# Fitting a nanobody to a YopX family protein

## The starting design

The target is a YopX family protein from Bacillales, possibly a single domain of it: MLTQYTGLKDKYGVEIYESDIALDPNKNIKGVICYDCHQARYKFVPLSLYHSNAGDGGWSGFELNVNRRLPEVIGNIYQNPDLLEEAR

The starting binder is a 120-residue nanobody: QVQLQESGGGLVQPGGSLRLSCAASGSAFSRANFGWYRQDPGKGRELVALIYTDGDTDYAGSVKGRFTISRDNAKNTVYLEMSSLKPEDTAVYYCNADDVYTDASNENFWGQGTQVTVSS

Modelled complex:
Amino acid sequence: MLTQYTGLKDKYGVEIYESDIALDPNKNIKGVICYDCHQARYKFVPLSLYHSNAGDGGWSGFELNVNRRLPEVIGNIYQNPDLLEEAR
Amino acid sequence: QVQLQESGGGLVQPGGSLRLSCAASGSAFSRANFGWYRQDPGKGRELVALIYTDGDTDYAGSVKGRFTISRDNAKNTVYLEMSSLKPEDTAVYYCNADDVYTDASNENFWGQGTQVTVSS
């Protein structure tokens, strides 16, 4: 599966791609990197919002941009589906 | 830097209602997104509701239609109004600000939270 490079790297220099699963170490939550077609930007989408998404091309969550502490890539939805499990 | 204090938790019966408050201090309230999170001891946190600077909101599927997040910029306060409470809503609830800037000193100050217990 080909996924889009966001143009951003996490603090360890790992390139961040669409469909990556990442950890926000500050909030201690996992999320998926998604492209929001309505706002034309990449977002870190917490898992609770990822699972409840309406499927219309829009995504809730936090903008992924250079002005924010970027999350740490820990996998992706294709190779690491177990990481999509919520504690609740 | 934003400092946050949660209040309003308590013990309620199933079907009951509570309103949580998050008093924020610091200079950047109006420029921050805010979220309510919940956590059982020893487990990961779940984002429950998110409110953006423009007032738009998002909710976890498990609470949509039952919980309402709001903000009052004049009081620097974020609220979570919870209705139709269920035992599975039992948790410690925390509020936290989204980092709006690359501010390394904006440590995620997590207070003690406020306990919500839903039980008959």
């Amino acid at each position: 599966m080909l996924t889009q490079y966001t143009g951003l790297k996490d603090k360890y220099g790992v390139e961040i791609y669409e469909s990556d699963i990442a950890l926000d170490p500050n909030k201690n939550i996992k999320g998926v990197i998604c492209y929001d077609c309505h706002q034309a930007r990449y977002k870190f989408v917490p898992l609770s919002l990822y699972h409840s998404n309406a499927g219309d091309g829009g995504w809730s969550g936090f903008e992924l941009n250079v002005n924010r502490r970027l999350p740490e890539v820990i996998g992706n939805i294709y190779q690491n589906p177990d990481l999509l499990e919520e504690a609740r | 830097q934003v400092q946050l204090q949660e209040s309003g938790g308590g013990l309620v019966q199933p079907g009951g209602s509570l309103r949580l408050s998050c008093a924020a201090s610091g200079s950047a309230f109006s420029r921050a997104n805010f979220g309510w999170y919940r956590q059982d001891p020893g487990k990961g946190r779940e984002l429950v509701a998110l409110i953006y600077t423009d007032g738009d909101t998002d909710y976890a599927g498990s609470v949509k239609g039952r919980f309402t997040i709001s903000r009052d910029n004049a009081k620097n306060t974020v609220y979570l109004e919870m209705s139709s409470l269920k035992p599975e809503d039992t948790a410690v609830y925390y509020c936290n600000a989204d980092d709006v800037y690359t501010d390394a000193s904006n440590e995620n100050f997590w207070g003690q939270g406020t306990q919500v217990t839903v039980s008959s």

Numbering runs sequentially along each chain rather than by an antibody scheme. All structures and outcomes here are computed, and none has been confirmed by experiment.

Much of the modelled interface uses the binder's framework. Its Y37, R45 and W110 cover target K27 and I29, its L47 rests on target P46 and L49, and its D40 and E46 form salt bridges with target R88. CDR2 lies along target S60, G61 and F62, while CDR3 reaches target N26, K27, F62 and R68.

Each trial makes replacements in the template, meaning the best design so far, and is judged against it.

## Trial 1: N33K/D98Y/T102V

Binder D98, in CDR3, lies against target F62 and forms a salt bridge with target R68. Binder T102 grazes target N67 and R68, and binder N33 in CDR1 has no lasting partner. The set appears to impair predicted binding severely, and no reliable complex emerges. Losing the acid at 98 is a plausible cause, though the replacements cannot be separated.

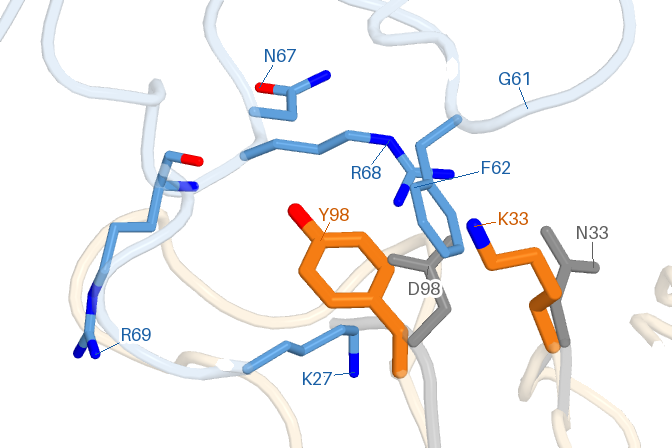
D98Y and N33K overlaid on the template's pose near target K27, F62 and R68, with old side chains gray, new ones orange and target residues blue. The close-ups each come from a single predicted structure, whose polar contacts are dashed; the text counts only contacts that most of the models share.

## Trial 2: L50A/Y52V/A97E

In CDR2, binder L50 rests on target F62, and binder Y52 hydrogen-bonds to the backbone of target G61. Binder A97 makes a backbone hydrogen bond with target K27. Think of this set as a large downgrade to predicted binding. The binder's placement becomes uncertain, perhaps because alanine covers less of the phenylalanine ring and valine cannot donate a side-chain hydrogen bond.

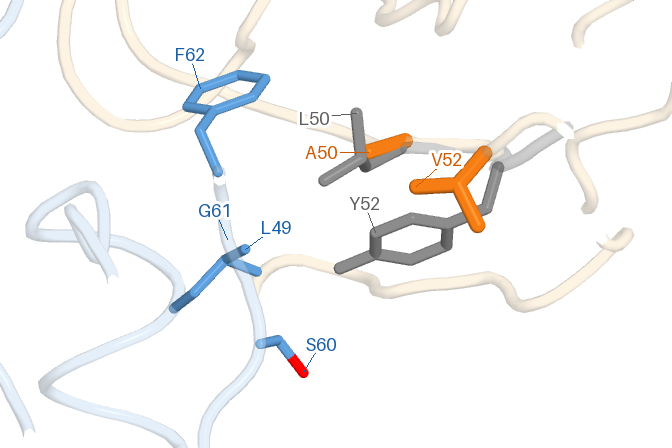
Y52V and L50A overlaid on the template's pose beside target L49, S60, G61 and F62.

## Trial 3: V100Q

Binder V100, in CDR3, only brushes target N67. The computed consequence for complex formation is a gain, and V100Q enters the template. The glutamine itself just grazes target R68. Nearby, binder D98 gains a salt bridge to target K27, while binder N96 and A97 lose their hydrogen bonds to that lysine. The benefit may therefore be indirect, through a resettling of the loop.

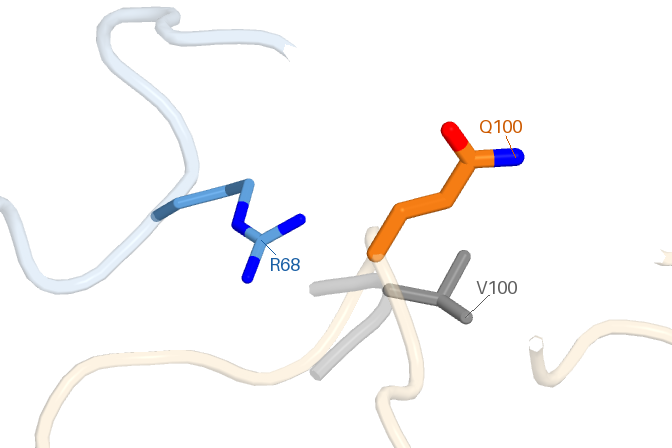
V100Q beside target R68.

## Trial 4: D58S/A104V/N108I

Binder D58, in CDR2, lies against target L49 and S60 and hydrogen-bonds to the serine. In CDR3, binder N108 touches target N26, while binder A104 has no regular contact. The predicted effect on binding is a large reduction, with no trustworthy pose. The shorter serine may fail to reach target S60, or isoleucine may suit the polar surface poorly.

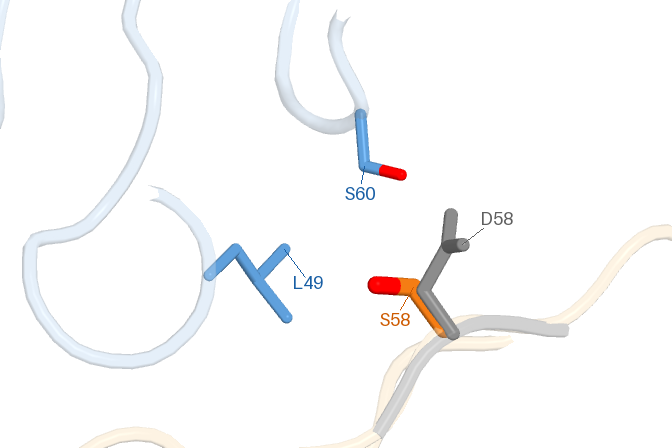
D58S overlaid on the template's pose beside target L49 and S60.

## Trial 5: L50G/Y59D/A104W

Binder L50 covers target F62, binder Y59 in CDR2 skims target L49 and S52, and binder A104 has no steady partner. Predicted binding after these replacements is much weaker, and the complex is poorly defined. Glycine removes the side chain that covers the ring, although the new charge or the bulky tryptophan could also contribute.

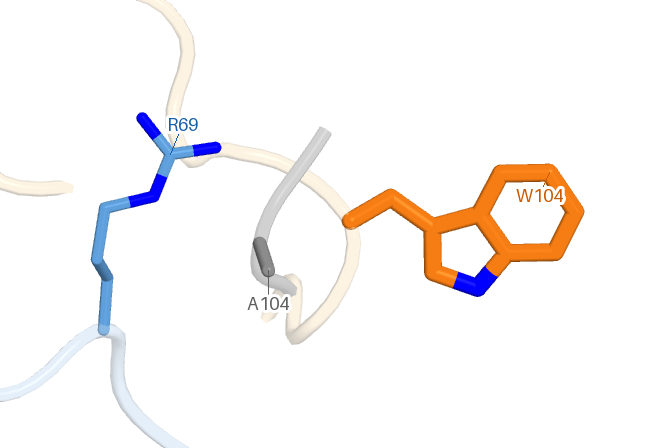
A104W overlaid on the template's pose near target R69.

## Trial 6: E107Y

Binder E107, in CDR3, makes only glancing contact with target N26. Carrying E107Y, the binder is greatly impaired in predicted binding and finds no dependable placement. So light a contact does not explain the loss. One possibility is that this template needs the negative charge near a basic stretch of the target.

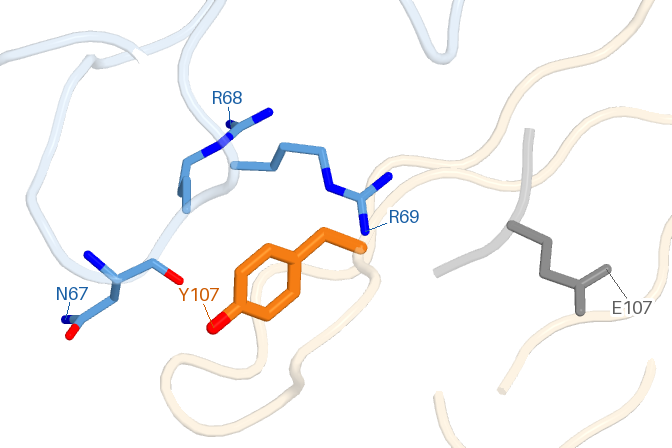
E107Y overlaid on the template's pose near target N67, R68 and R69.

## Trial 7: L50R

Binder L50 sits against target F62. L50R appears to impair predicted binding sharply, leaving the pose unresolved. This single replacement shows that the position matters. Leucine probably suits the aromatic ring better than a long, charged side chain does, particularly with target K27 nearby.

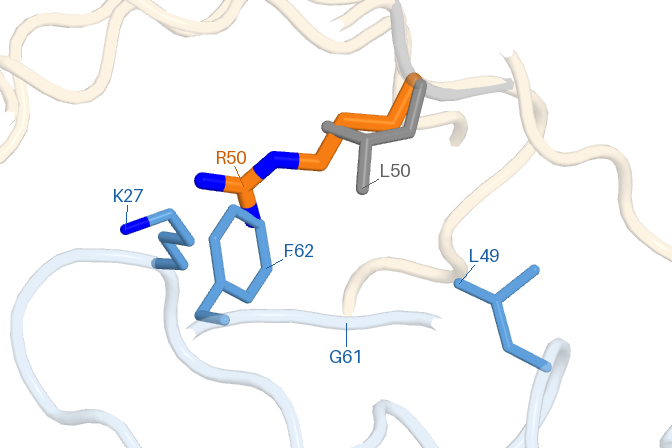
L50R overlaid on the template's pose among target K27, L49, G61 and F62.

## Trial 8: E107Q

Binder E107 again starts at the fringe of target N26. Think of E107Q as a major downgrade to predicted binding, with no credible complex. Glutamine keeps roughly the shape of glutamate but lacks its charge, which supports the idea that this template depends on an acid here.

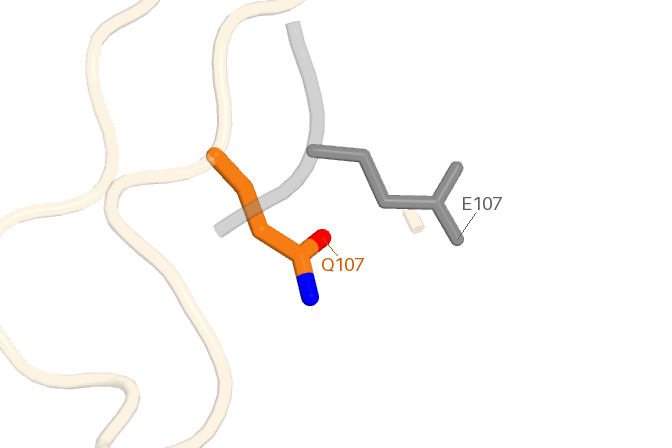
E107Q, with no target residue close enough to be drawn.

## Trial 9: Y52F/D98P/S105Y

Binder Y52 bonds to the backbone of target G61. Binder D98 pairs with target K27 and R68 and touches target F62, while binder S105 in CDR3 has no stable contact. The computed consequence is a heavy loss, and the binder has no settled position. Phenylalanine lacks the hydroxyl, and proline removes the charge and constrains the loop, so several causes are possible.

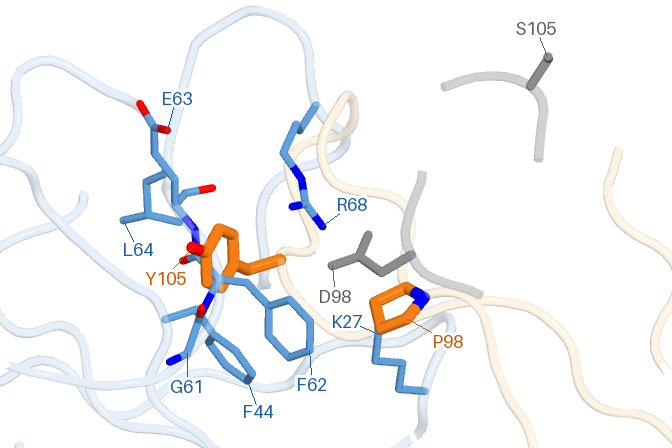
D98P and S105Y overlaid on the template's pose near target K27, F62 and R68.

## Trial 10: Y59M/D98W/N108Y

Binder Y59 skims target L49 and S52, binder D98 bridges target K27 and R68, and binder N108 meets target N26. The predicted effect on binding is a steep reduction, without a reliable pose. Tryptophan cannot replace the salt bridges, and the added aromatic bulk may crowd CDR3.

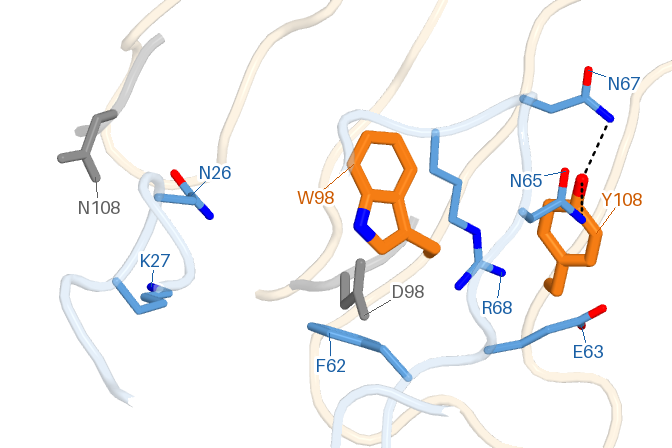
D98W and N108Y near target N26, K27, F62 and R68.

## Trial 11: D98L

Binder D98 combines salt bridges to target K27 and R68 with packing against target F62. Predicted binding after D98L is far weaker, and no convincing complex forms. Leucine is similar in size and could still cover a ring, so the missing carboxylate is the likely cause. That loss alone could account for the earlier results involving position 98.

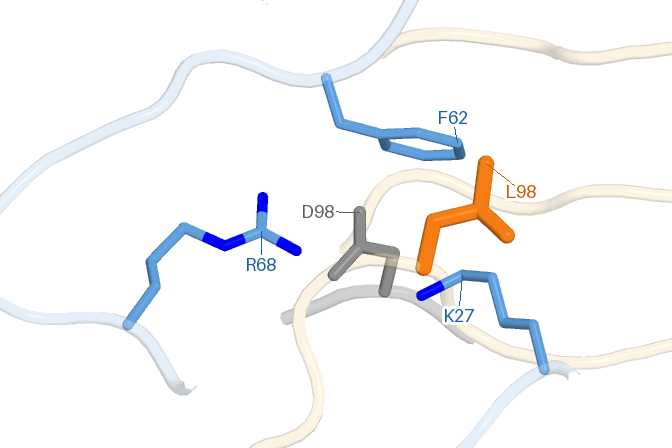
D98L overlaid on the template's pose beside target K27, F62 and R68.

## Trial 12: N108D

Binder N108 rests against target N26. Carrying N108D, the binder is improved in predicted binding and becomes the template. The aspartate lies against target K27 and forms a salt bridge with it. This attraction apparently outweighs the like charge of nearby target D24, with little change in side-chain shape.

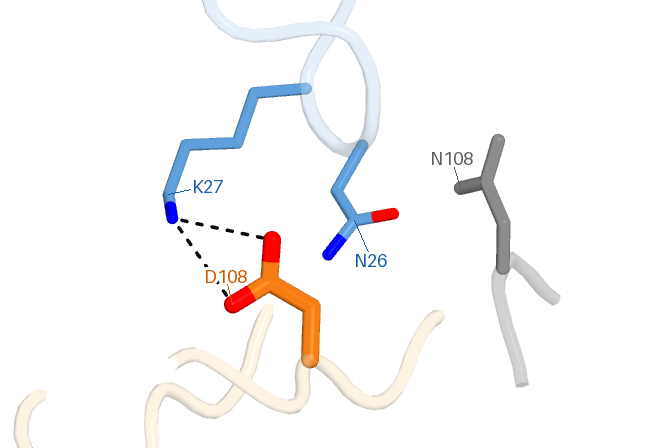
N108D beside target N26 and K27, with the previous binder overlaid on the new pose.

## Trial 13: Y59F

Binder Y59 lightly touches target L49 and S52. Y59F appears to have essentially no effect on predicted binding, and the template keeps tyrosine. Phenylalanine makes the same faint contacts, suggesting that the hydroxyl contributes little.

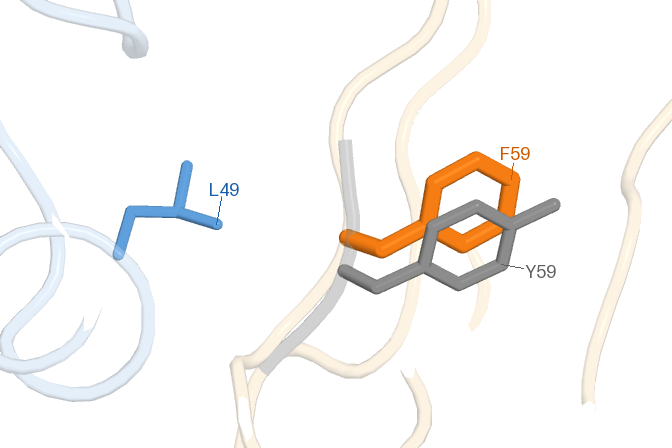
Y59F beside target L49.

## Trial 14: A32L/Y52K/S105D

Binder A32, in CDR1, has no lasting contact. Binder Y52 bonds to the backbone of target G61, and binder S105 now grazes target R69. Think of this set as neutral for predicted binding, so it is not carried forward. Lysine preserves the hydrogen bond, neither L32 nor D105 engages the target steadily, and binder E46 comes to rest on target S48. Position 52 may need a hydrogen-bond donor more than a ring.

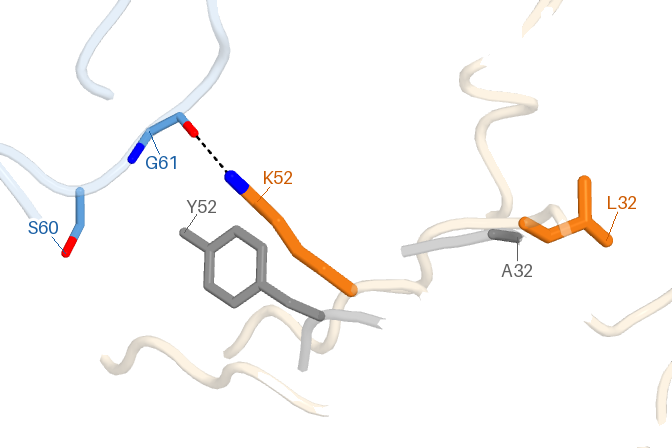
Y52K and A32L, with target S60 and G61.

## Trial 15: A104D

Binder A104 has no consistent partner on the target. The computed consequence of A104D is no appreciable difference, and the template stands. The aspartate also finds no partner, suggesting that extra negative charge is not enough without suitable placement.

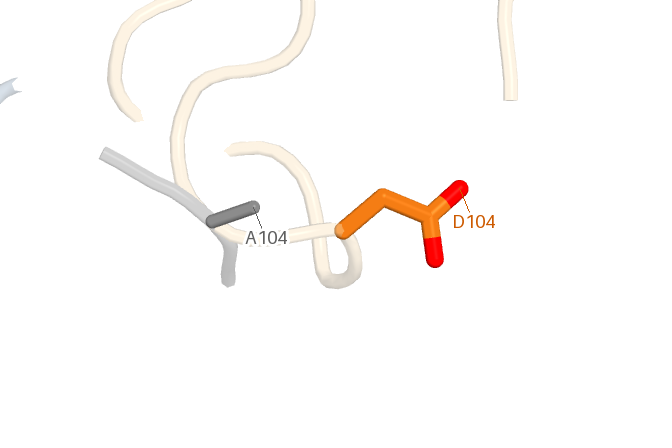
A104D, with no target residue within drawing range.

## Trial 16: Y52K/S105D/E107Y

Binder Y52 bonds to the backbone of target G61, binder S105 brushes target R69, and binder E107 now has no steady contact. The predicted effect on binding is an improvement, and all three replacements enter the template.

Binder Y107 hydrogen-bonds to target N26 and lies against target R68 and R69, whose flat, charged groups suit an aromatic ring. Binder K52 keeps the bond to target G61 despite the like charge of target K43, and binder D105 only grazes target R69.

Comparison with trial 14 points toward the tyrosine, although that variant also carried A32L. Yet E107Y alone was strongly unfavorable in trial 6. The acids now at 105 and 108 may supply the charge that binder E107 once provided.

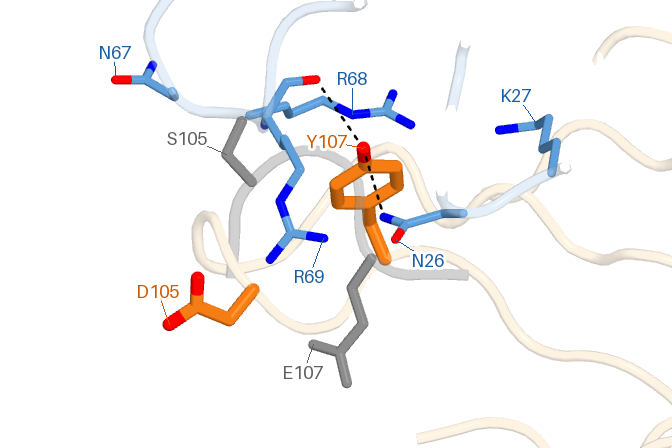
E107Y and S105D near target N26, K27, N67, R68 and R69.

## Trial 17: Y59L/D98G/Y107F

Binder Y59 now makes a backbone hydrogen bond with target S52. Binder D98 pairs with target K27 and R68, and binder Y107 engages target N26, R68 and R69. Predicted binding after these replacements is much weaker, so the template is retained.

Binder G98 and F107 have no steady contacts, and binder L59 only skims target L49 and S52. Elsewhere, binder K64 and T90 lose hydrogen bonds to target S52 and R88 respectively, while binder G61 gains one to target S52. Losing both the carboxylate and the hydroxyl probably loosens CDR3, but their shares are unknown.

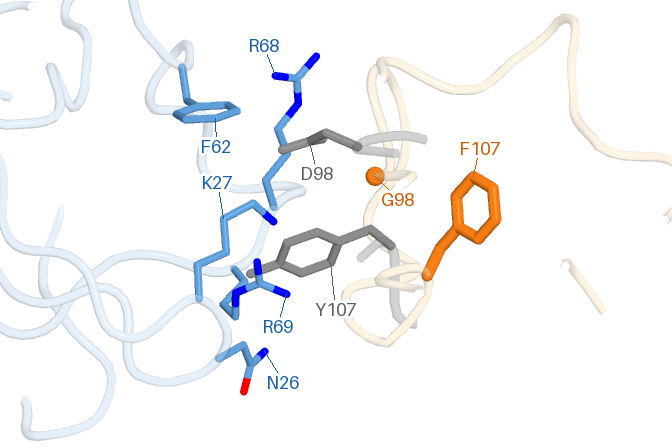
Y107F and D98G near target N26, K27, F62, R68 and R69.

## The resulting design

The best design comes from trial 16 and carries Y52K/V100Q/S105D/E107Y/N108D. Its interface is modelled with confidence, and its predicted binding is far better than that of the starting design.

Its sequence is: QVQLQESGGGLVQPGGSLRLSCAASGSAFSRANFGWYRQDPGKGRELVALIKTDGDTDYAGSVKGRFTISRDNAKNTVYLEMSSLKPEDTAVYYCNADDQYTDADNYDFWGQGTQVTVSS

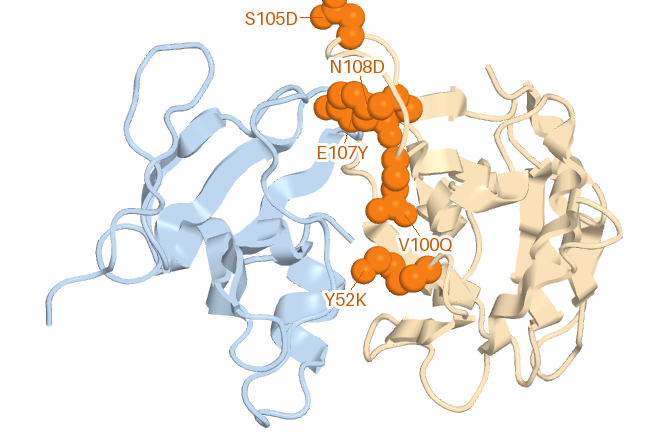
The whole final complex, with the target pale blue, the binder pale orange and side chains that differ from the start as orange spheres.

## What this target wants

The predictions favor acids placed directly against the target's basic loops: binder D98 at target K27 and R68, and binder D108 at target K27. With acids at binder 105 and 108, they also favor tyrosine at 107, reaching target N26, R68 and R69. Glutamine is preferred to valine at binder 100, probably for an indirect reason.

In CDR2, they favor leucine at binder 50 against target F62 and L49, and a donor such as tyrosine or lysine at 52 for the backbone of target G61. Binder D58 bonds to target S60, though it was never replaced alone. The framework contacts with target K27, I29, P46, L49 and R88 persist in the final model, but their importance is untested.

The changes to avoid, by these predictions, are removing the acid at binder 98, putting arginine or probably a very small residue at 50, and neutralizing 107 without other acids added nearby. Phenylalanine at binder 59 and aspartate at 104 are tolerated but bring no predicted benefit.